Two neighbouring aspartates on a helix give this site its most distinctive feature: a patch of negative charge beside a stretch of oily side chains. The target is a DUF892 family protein from Hyphomicrobiales, and the binder is a nanobody, a single antibody domain that reads its target mainly through three loops, CDR1, CDR2 and CDR3. Structures and binding effects alike were computed here, never measured, so every gain or loss below is a prediction.

Target sequence: MSEDHNAEFDCAGADSLESRAMALVNPASGLANDFLNVYNEILMLIELLPTMPELADDIAAWRPTSYRAYFLQSPLPGSAEALSVYARLDPGFRALFEASVEKLAECGVGAVDAISRAVASGAGDCGEQISEICAQATAHLRGRLHAAELLINHGHLVEGRDPQAIANELFSAA
Starting nanobody: DVQLQESGGGLVQAGGSLRLSCAASGSISGFFIMGWWRQAPGKEREFVARITNNGSIKLADSVKGRFTISIDSAENTLALQMNRLKPEDTAVYYCFALQGGAYWGQGTQVTVSS

The predicted pose of the binder on its target:
Amino acid sequence: MSEDHNAEFDCAGADSLESRAMALVNPASGLANDFLNVYNEILMLIELLPTMPELADDIAAWRPTSYRAYFLQSPLPGSAEALSVYARLDPGFRALFEASVEKLAECGVGAVDAISRAVASGAGDCGEQISEICAQATAHLRGRLHAAELLINHGHLVEGRDPQAIANELFSAA
Amino acid sequence: DVQLQESGGGLVQAGGSLRLSCAASGSISGFFIMGWWRQAPGKEREFVARITNNGSIKLADSVKGRFTISIDSAENTLALQMNRLKPEDTAVYYCFALQGGAYWGQGTQVTVSS
């Protein structure tokens, strides 16, 4: 047992849980940046498509995920602990983050749809046309990704403020 | 930053086998896609095979049934097993990784004589 002297607050167990979560989550927010890898992946695929048209199938197969679903399926050490931290976040802040993720997911799906239509119409045969479609898609995705990143990176710096005001500030940066 | 180094290329007679390896300097446990493309003289680079971080495999139609792609996480390598090689498989083979950026190896020559 740890040097902590209260069995009801088994610090070894509790410290281990929070220590593992804190190795994965950003302390500013209690959120894990790793979640955004799903969206960074589609962004990178879209950027590469004009020079690597074989990736069109990987773009078409891409699906958004929620924060919870991501960590339920994740093999990363600390994923279960990160979900426990997520469940204990301030509900207003969590709702703000989920709204940002919803917009990011919508943007990702829209990009996949637009690119799939362009590929089907033969725009992939002209690299300049597909390049412009991909550039527009990545610009929109980057904006939504940046908004989500700001919440993960700056959550604690806005502690105690109205969650709606925080959202308005962070979303306007996109 | 990931650096990729191919090995295992060489000269082989038609019907033979070769195994290409691609060593990565960074951890490939975080990759999204790794794969092999090839380029014959005077031709555009063409897709051969790729594997994703969830184990999904895609092979070009021209190599299905003959080539196998795999990851050895312990050795931090990507492999391409090439069986029943044909003269049309002659090309420079490039390793590719998508892992926080797009990375290419320098290429390894495979020559299949008739």

Residues are counted straight along each chain, not by an antibody numbering scheme. The paired acids are the target's Asp57 and Asp58. Near them lie Glu54 and the oily Met44, Leu45, Leu48, Met52 and Leu55. In the starting model, the binder's Arg50 and Lys58, both in CDR2, formed salt bridges with Asp58 and Asp57 respectively. Phe32 in CDR1 packed against Glu41 and Leu45. From CDR3, Phe96 met Met52, Leu98 lay against Met44 and Leu48, and Ala102 touched Leu48. The framework added Trp37 and Trp104 against Met52 and Phe47 against Glu54, with a hydrogen bond from Trp37 to Glu54. This was the first baseline.

The first round put aspartate in place of Gly101, in CDR3. The modelled interface was essentially unchanged, and the baseline stayed as it was. Glycine had only grazed the target's Met44, and aspartate did the same, so the new charge found no clear partner.

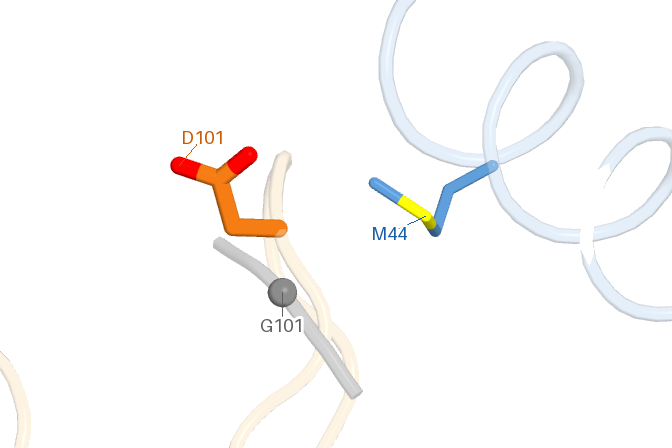
Aspartate in place of the binder's Gly101, with the old side chain in gray, the new one in orange and the target's Met44 in blue. Here and below, any dashes link polar atoms that lie close in one sampled model; only those that persist from model to model count as bonds in the text.

Next came glutamate in place of Arg50, in CDR2. The modelled interface deteriorated severely, and the swap was dropped. Arg50 had held a salt bridge with the target's Asp58; with glutamate there, the prediction no longer settled on a reliable placement. The likely reason is charge: an acid facing an acid repels where arginine attracted.

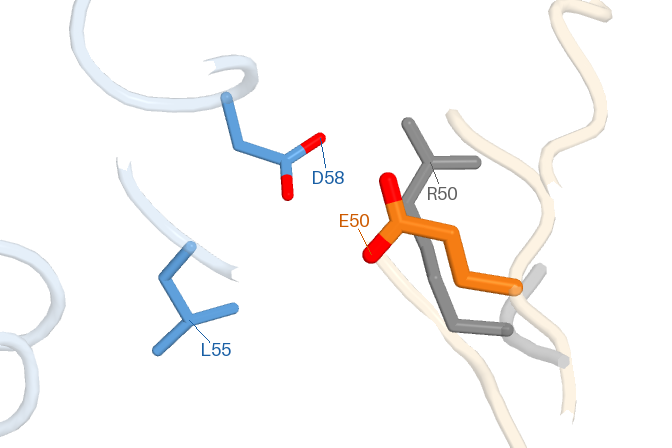
Glutamate in place of the binder's Arg50, near the target's Leu55 and Asp58.

Three swaps shared the following round: proline in place of Phe32 and threonine in place of Ile33, both in CDR1, and valine in place of Thr52 in CDR2. Together they made the modelled interface far worse, and none was kept. Phe32 had packed on the target's Glu41 and Leu45, while Ile33 and Thr52 made only slight contacts, both of them reaching Asp58. No dependable arrangement emerged for the variant. Loss of the aromatic packing may have contributed, but the round cannot divide the blame.

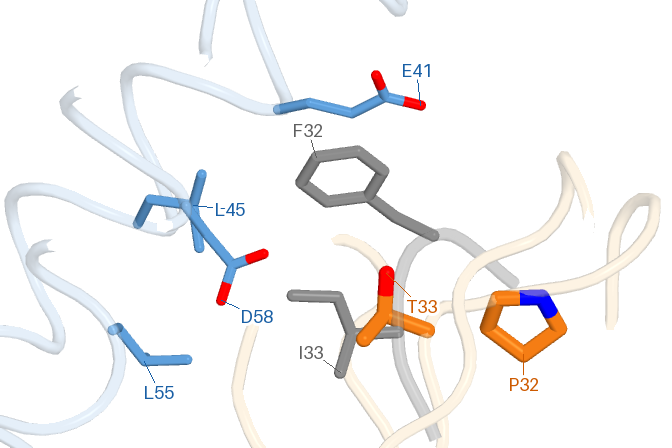
Proline in place of the binder's Phe32 and threonine in place of Ile33, near the target's Glu41, Leu45, Leu55 and Asp58.

The next combination was arginine in place of Gly30 and alanine in place of Phe32, in CDR1, with arginine in place of Thr52 in CDR2. This time the modelled interface improved clearly, and all three swaps entered the baseline. Arg30, where glycine had made no steady contact, formed a salt bridge with the target's Asp34 and packed on Leu76. Arg52 replaced a glancing touch on Asp58 with a salt bridge and packing there, plus a hydrogen bond to the backbone of Asp57. Ala32 kept contact with Glu41 but gave up Leu45, and Leu98 lost its packing on Leu48. Two new positive charges suit so acidic a surface, though the gain belongs to the set.

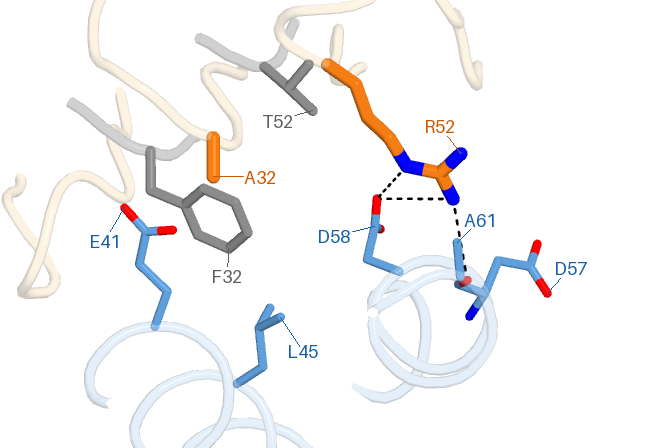
Arginine in place of the binder's Thr52 and alanine in place of Phe32, near the target's Glu41, Leu45, Asp57, Asp58 and Ala61.

On that new baseline, threonine took the place of Ala102, in CDR3. The modelled interface became worse, so alanine stayed. Alanine had lightly touched the target's Met44 and Leu48; threonine packed more firmly on Leu48. Elsewhere, however, Arg52 lost its hydrogen bond to the backbone of Asp57 and its packing on Asp58. The larger side chain may have cost more at the acidic patch than it earned beside the leucine.

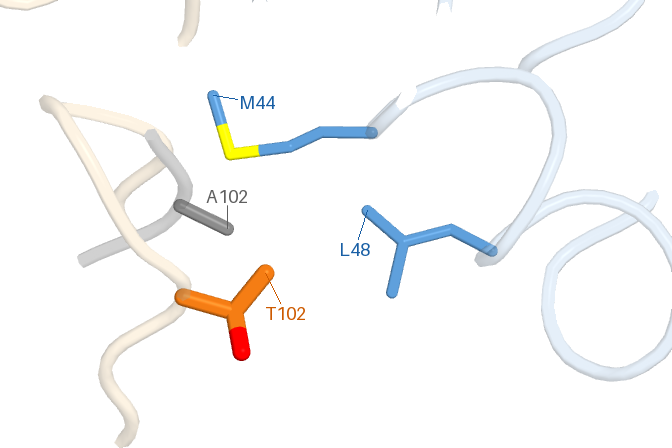
Threonine in place of the binder's Ala102, near the target's Met44 and Leu48.

Valine in place of Leu98, also in CDR3, was the next swap. It weakened the modelled interface, and leucine was retained. Leu98 had packed on the target's Leu45, whereas valine made no steady contact, even though neighbouring Ala102 now packed on Met44. Valine is just as oily but shorter, which probably left the contact unfilled.

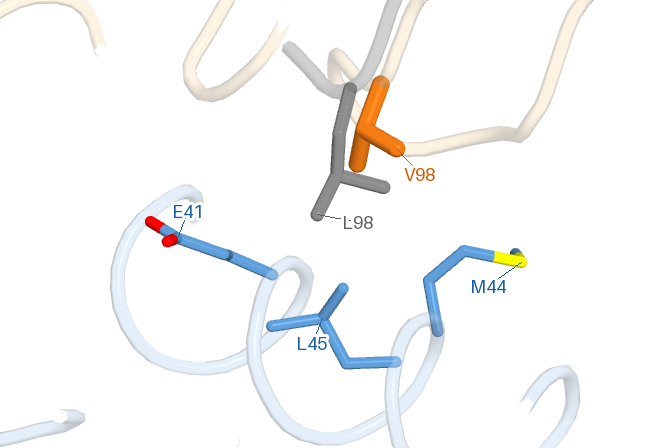
Valine in place of the binder's Leu98, near the target's Glu41, Met44 and Leu45.

The same position then received tyrosine in place of Leu98, alongside isoleucine in place of Gln99. The modelled interface fell far below the baseline, which did not change. Leucine's packing on the target's Leu45 and glutamine's light touch on Glu41 could no longer be traced, because the variant had no trustworthy pose. Tyrosine's bulk and polar hydroxyl may fit poorly where leucine sat, but the two swaps were not separated.

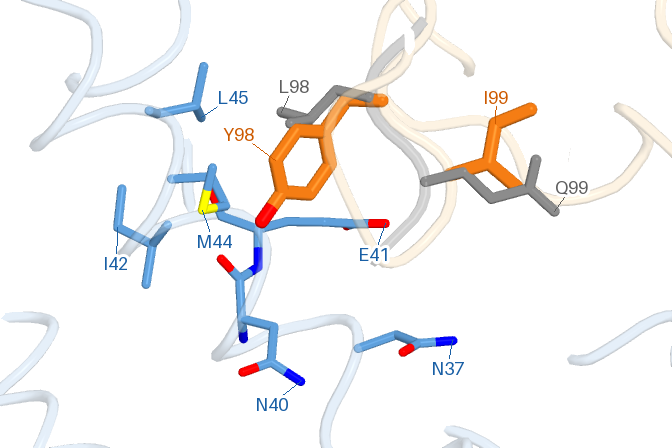
Tyrosine in place of the binder's Leu98 and isoleucine in place of Gln99, near the target's Asn37, Asn40, Glu41, Ile42, Met44 and Leu45.

Another pair followed: phenylalanine in place of Ile33, in CDR1, and tryptophan in place of Phe96, in CDR3. It brought a steep deterioration in the modelled interface and was set aside. Ile33 had packed on the target's Asp58, and Phe96 on Leu48 and Met52. In the variant, Phe33 lay against Glu41 and Leu45, Trp96 against Met44, and the whole binder shifted. Arg52 gained a salt bridge with Glu41 but lost its packing on Asp58 and its bond to the backbone of Asp57; Arg50 also stopped packing on Asp58. Added aromatic bulk probably forced the move, at the expense of contacts around the paired acids.

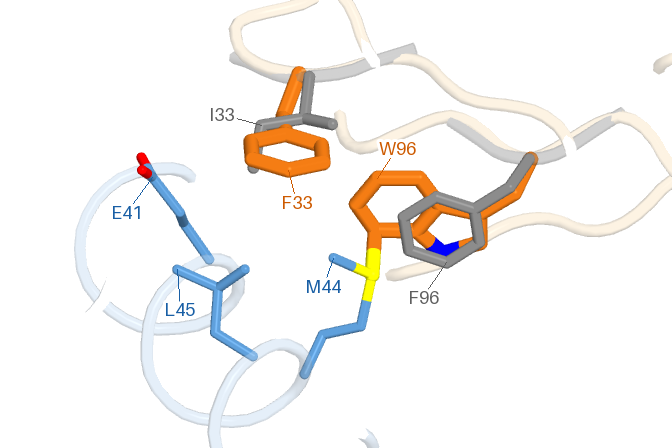
Phenylalanine in place of the binder's Ile33 and tryptophan in place of Phe96, near the target's Glu41, Met44 and Leu45.

Three swaps came next: aspartate in place of Arg52 and leucine in place of Lys58, both in CDR2, and lysine in place of Phe96 in CDR3. The modelled interface was drastically worse, and the baseline held. Arg52 had gripped the target's Asp57 and Asp58, Lys58 had paired with Asp57 and bonded to the backbone of Glu54, and Phe96 had packed on Leu48 and Met52. No convincing pose survived. Removing two positive charges from an acidic patch, and adding one beside oily residues, plausibly undid both kinds of contact.

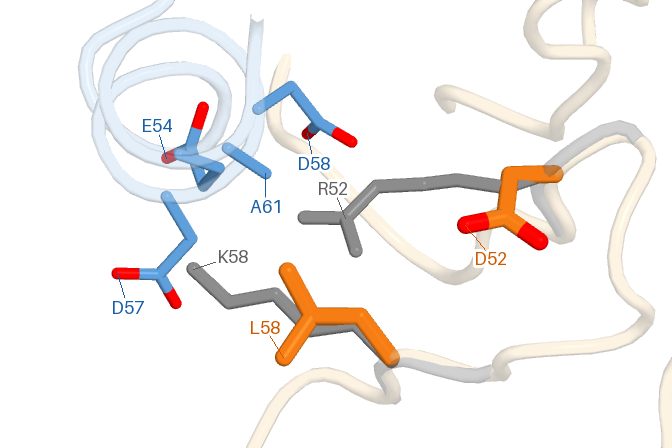
Leucine in place of the binder's Lys58 and aspartate in place of Arg52, near the target's Glu54, Asp57, Asp58 and Ala61.

Proline in place of Arg50 was then joined by serine in place of Leu98. Again the modelled interface suffered a large loss, and neither swap went forward. The baseline's Arg50 both packed on the target's Asp58 and formed a salt bridge with it, while Leu98 packed on Leu45. The variant could not be placed with confidence. Proline carries no charge and serine is small and polar, so each seems a poor substitute, but their shares remain unknown.

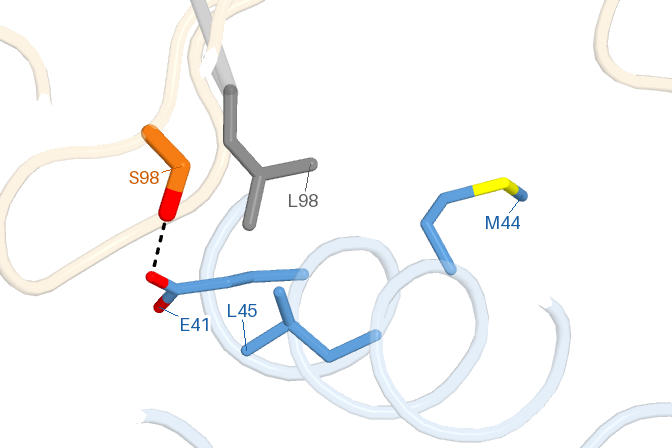
Serine in place of the binder's Leu98, near the target's Glu41, Met44 and Leu45.

Serine in place of Ile33 and alanine in place of Arg52 made up the following round. The modelled interface collapsed relative to the baseline, which was left alone. Ile33 had packed on the target's Asp58, where Arg52 also formed its salt bridge; the variant gave no pose from which to read replacements. Both swaps shorten the side chain, and one removes a charge, which may explain the loss.

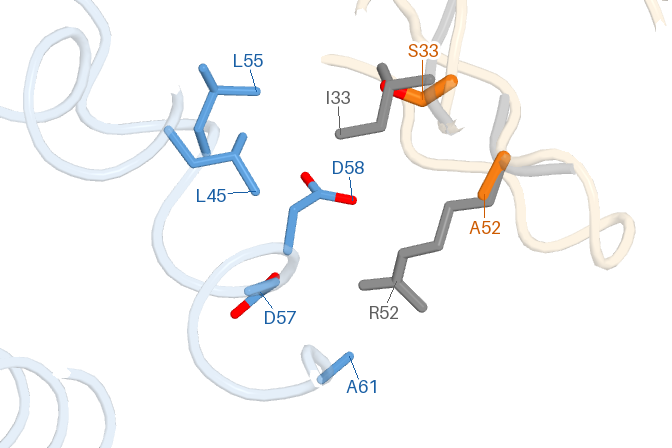
Alanine in place of the binder's Arg52 and serine in place of Ile33, near the target's Leu45, Leu55, Asp57, Asp58 and Ala61.

Arg50 was swapped once more, with tyrosine in its place and proline in place of Gly100 in CDR3. The modelled interface was much poorer, and both original residues stayed. Tyrosine can pack but cannot supply arginine's positive charge to the target's Asp58. Gly100 had only brushed Asn37, Asn40 and Glu41, and proline may have stiffened the loop there. With no secure pose, the two effects cannot be told apart.

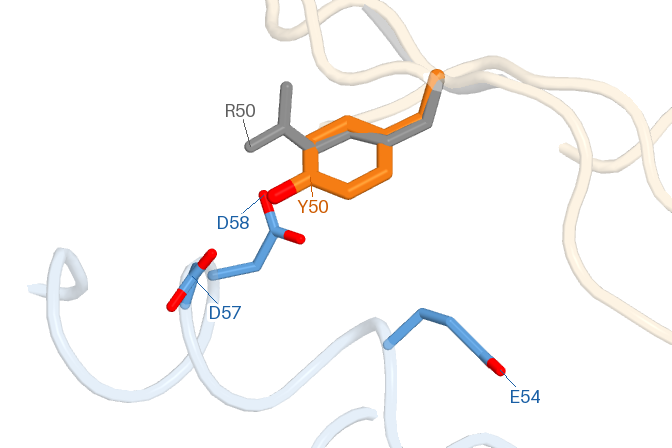
Tyrosine in place of the binder's Arg50, near the target's Glu54, Asp57 and Asp58.

A single swap followed, glycine in place of Phe96. The modelled interface worsened, and phenylalanine was kept. Its packing on the target's Leu48 and Met52 vanished, and the binder shifted. Trp37 gained packing and a hydrogen bond at Glu54, and Arg52 a salt bridge with Glu41, but Arg30 lost Asp34 and Leu76, and Ile33 lost Asp58. Glycine has no side chain to fill the oily spot, which probably let the binder slide.

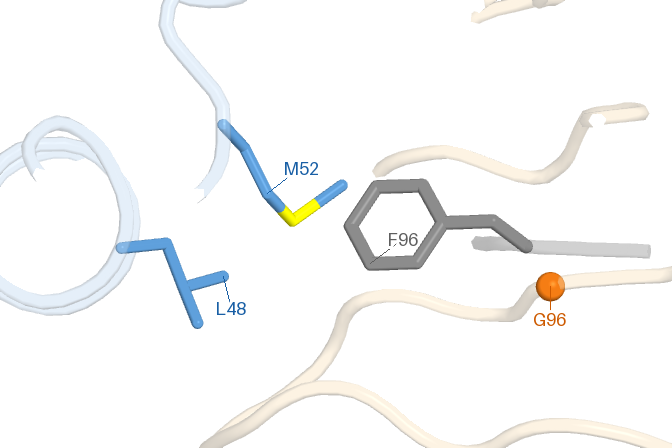
Glycine in place of the binder's Phe96, near the target's Leu48 and Met52.

Threonine in place of Ile33 came next, this time alone. The modelled interface deteriorated greatly, and isoleucine remained. It had packed on the target's Asp58; the variant settled into no reliable pose. Threonine is similar in size but more polar, so lost oily character is a reasonable suspect.

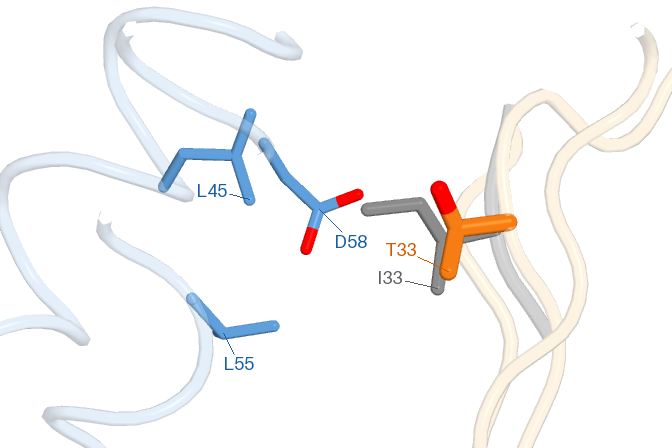
Threonine in place of the binder's Ile33, near the target's Leu45, Leu55 and Asp58.

Isoleucine in place of Phe96 was the next swap. It left the modelled interface worse than the baseline, which again stood. Isoleucine kept the contact with the target's Met52 but not the one with Leu48, and the binder shifted much as it had with glycine, with the same losses at Arg30 and Ile33. An oily side chain without the aromatic ring apparently did not hold the position.

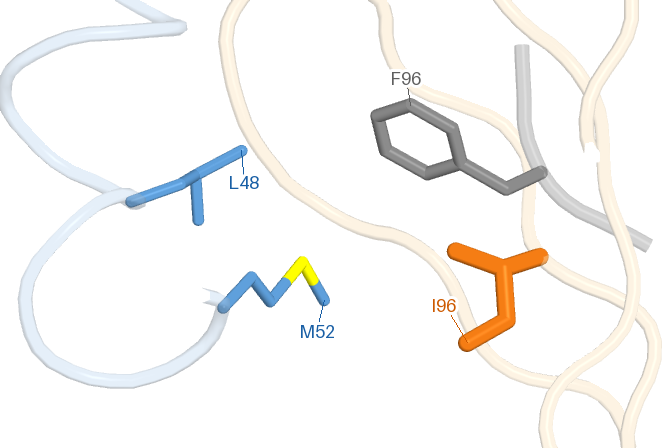
Isoleucine in place of the binder's Phe96, near the target's Leu48 and Met52.

Two swaps then arrived together: valine in place of Ser56, in CDR2, and phenylalanine in place of Gln99, in CDR3. The modelled interface improved clearly, and both joined the baseline. Position 56 made no steady contact before or after. At position 99, a slight touch on the target's Glu41 gave way to packing on Asn37. The larger aromatic surface is the likelier source of the gain, though the pair was never split.

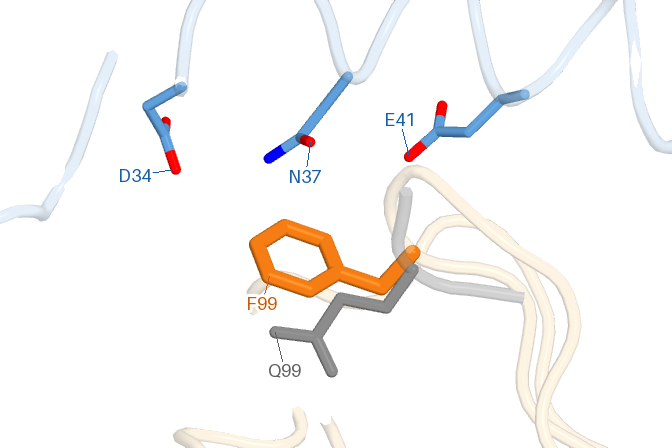
Phenylalanine in place of the binder's Gln99, near the target's Asp34, Asn37 and Glu41.

The following round put glycine in place of Arg30, threonine in place of Arg52 and glutamine in place of Phe99. The modelled interface became far worse, and the baseline kept all three of its residues. Arg30's salt bridge with the target's Asp34 disappeared, as did its contacts with Tyr70, Pro75 and Leu76. Thr52 merely grazed Asp58, and Gln99 lost the packing on Asn37. Two positive charges and an aromatic ring went at once, a plausible cause that cannot be apportioned.

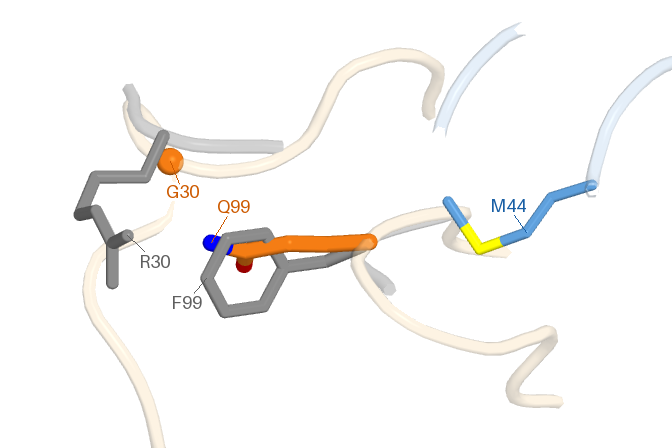
Glycine in place of the binder's Arg30 and glutamine in place of Phe99, near the target's Met44.

Aspartate in place of Gly101 then returned, now on the improved baseline. The modelled interface improved greatly, and the swap was adopted. Asp101 still only skimmed the target's Met44, while neighbouring Ala102 now packed on it. That small change does not account for so large a gain, nor do the contacts show why the same swap had been neutral on the starting design.

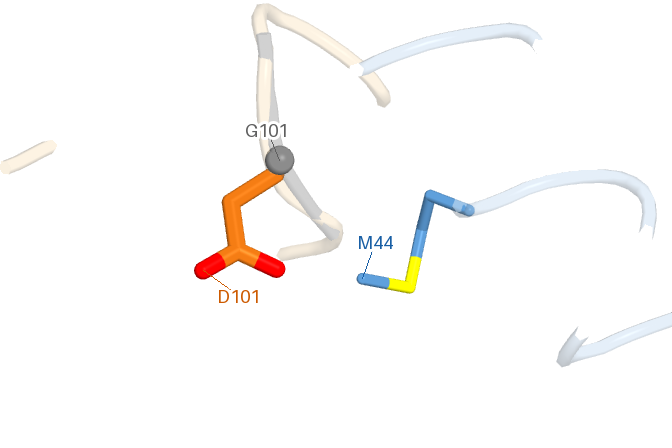
Aspartate in place of the binder's Gly101, near the target's Met44.

That design was the best of all, with a confidently predicted interface far better than the starting one. It carries Arg30, Ala32, Arg52, Val56, Phe99 and Asp101.

Best design: DVQLQESGGGLVQAGGSLRLSCAASGSISRFAIMGWWRQAPGKEREFVARIRNNGVIKLADSVKGRFTISIDSAENTLALQMNRLKPEDTAVYYCFALFGDAYWGQGTQVTVSS

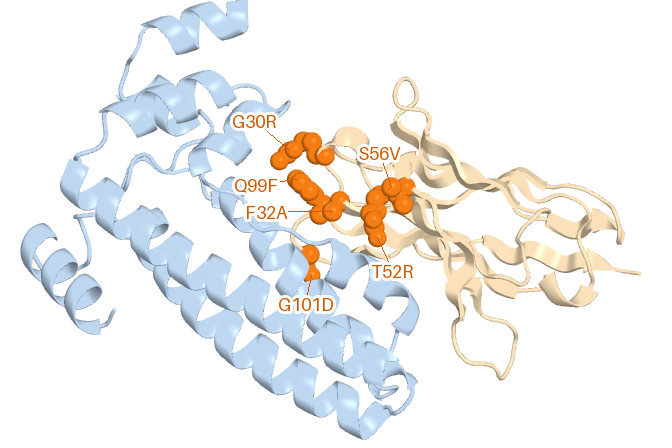
The whole complex, with the target in pale blue, the binder in pale orange and the side chains that differ from the start as orange spheres.

What this target wants from a binder, as far as the predictions go, is positive charge over its acids and well-fitted oily side chains beside them. Arginine is favored at position 50, opposite Asp58: glutamate alone was severely damaging, and proline and tyrosine failed in company. Arginines at 30 and 52, reaching Asp34 and the Asp57–Asp58 pair, are favored as a set, as is Lys58 against Asp57, though none of these was isolated. Position 33 favors isoleucine, since threonine alone was costly.

In CDR3, position 96 favors phenylalanine, which packs on Leu48 and Met52; glycine and isoleucine were each worse. Position 98 favors leucine against Glu41, Met44 and Leu45, with even valine falling short, and position 102 favors alanine over threonine. Phenylalanine at 99 looks helpful, but it came with Val56. Aspartate at 101 is favored only in the improved background, for reasons the contacts leave open. Trp37, Phe47 and Trp104 contribute framework contacts but were never swapped, so their importance is untested. The things to avoid are acids facing Asp57 and Asp58, the loss of several positive charges at once, and polar or poorly sized replacements in the oily part of the site.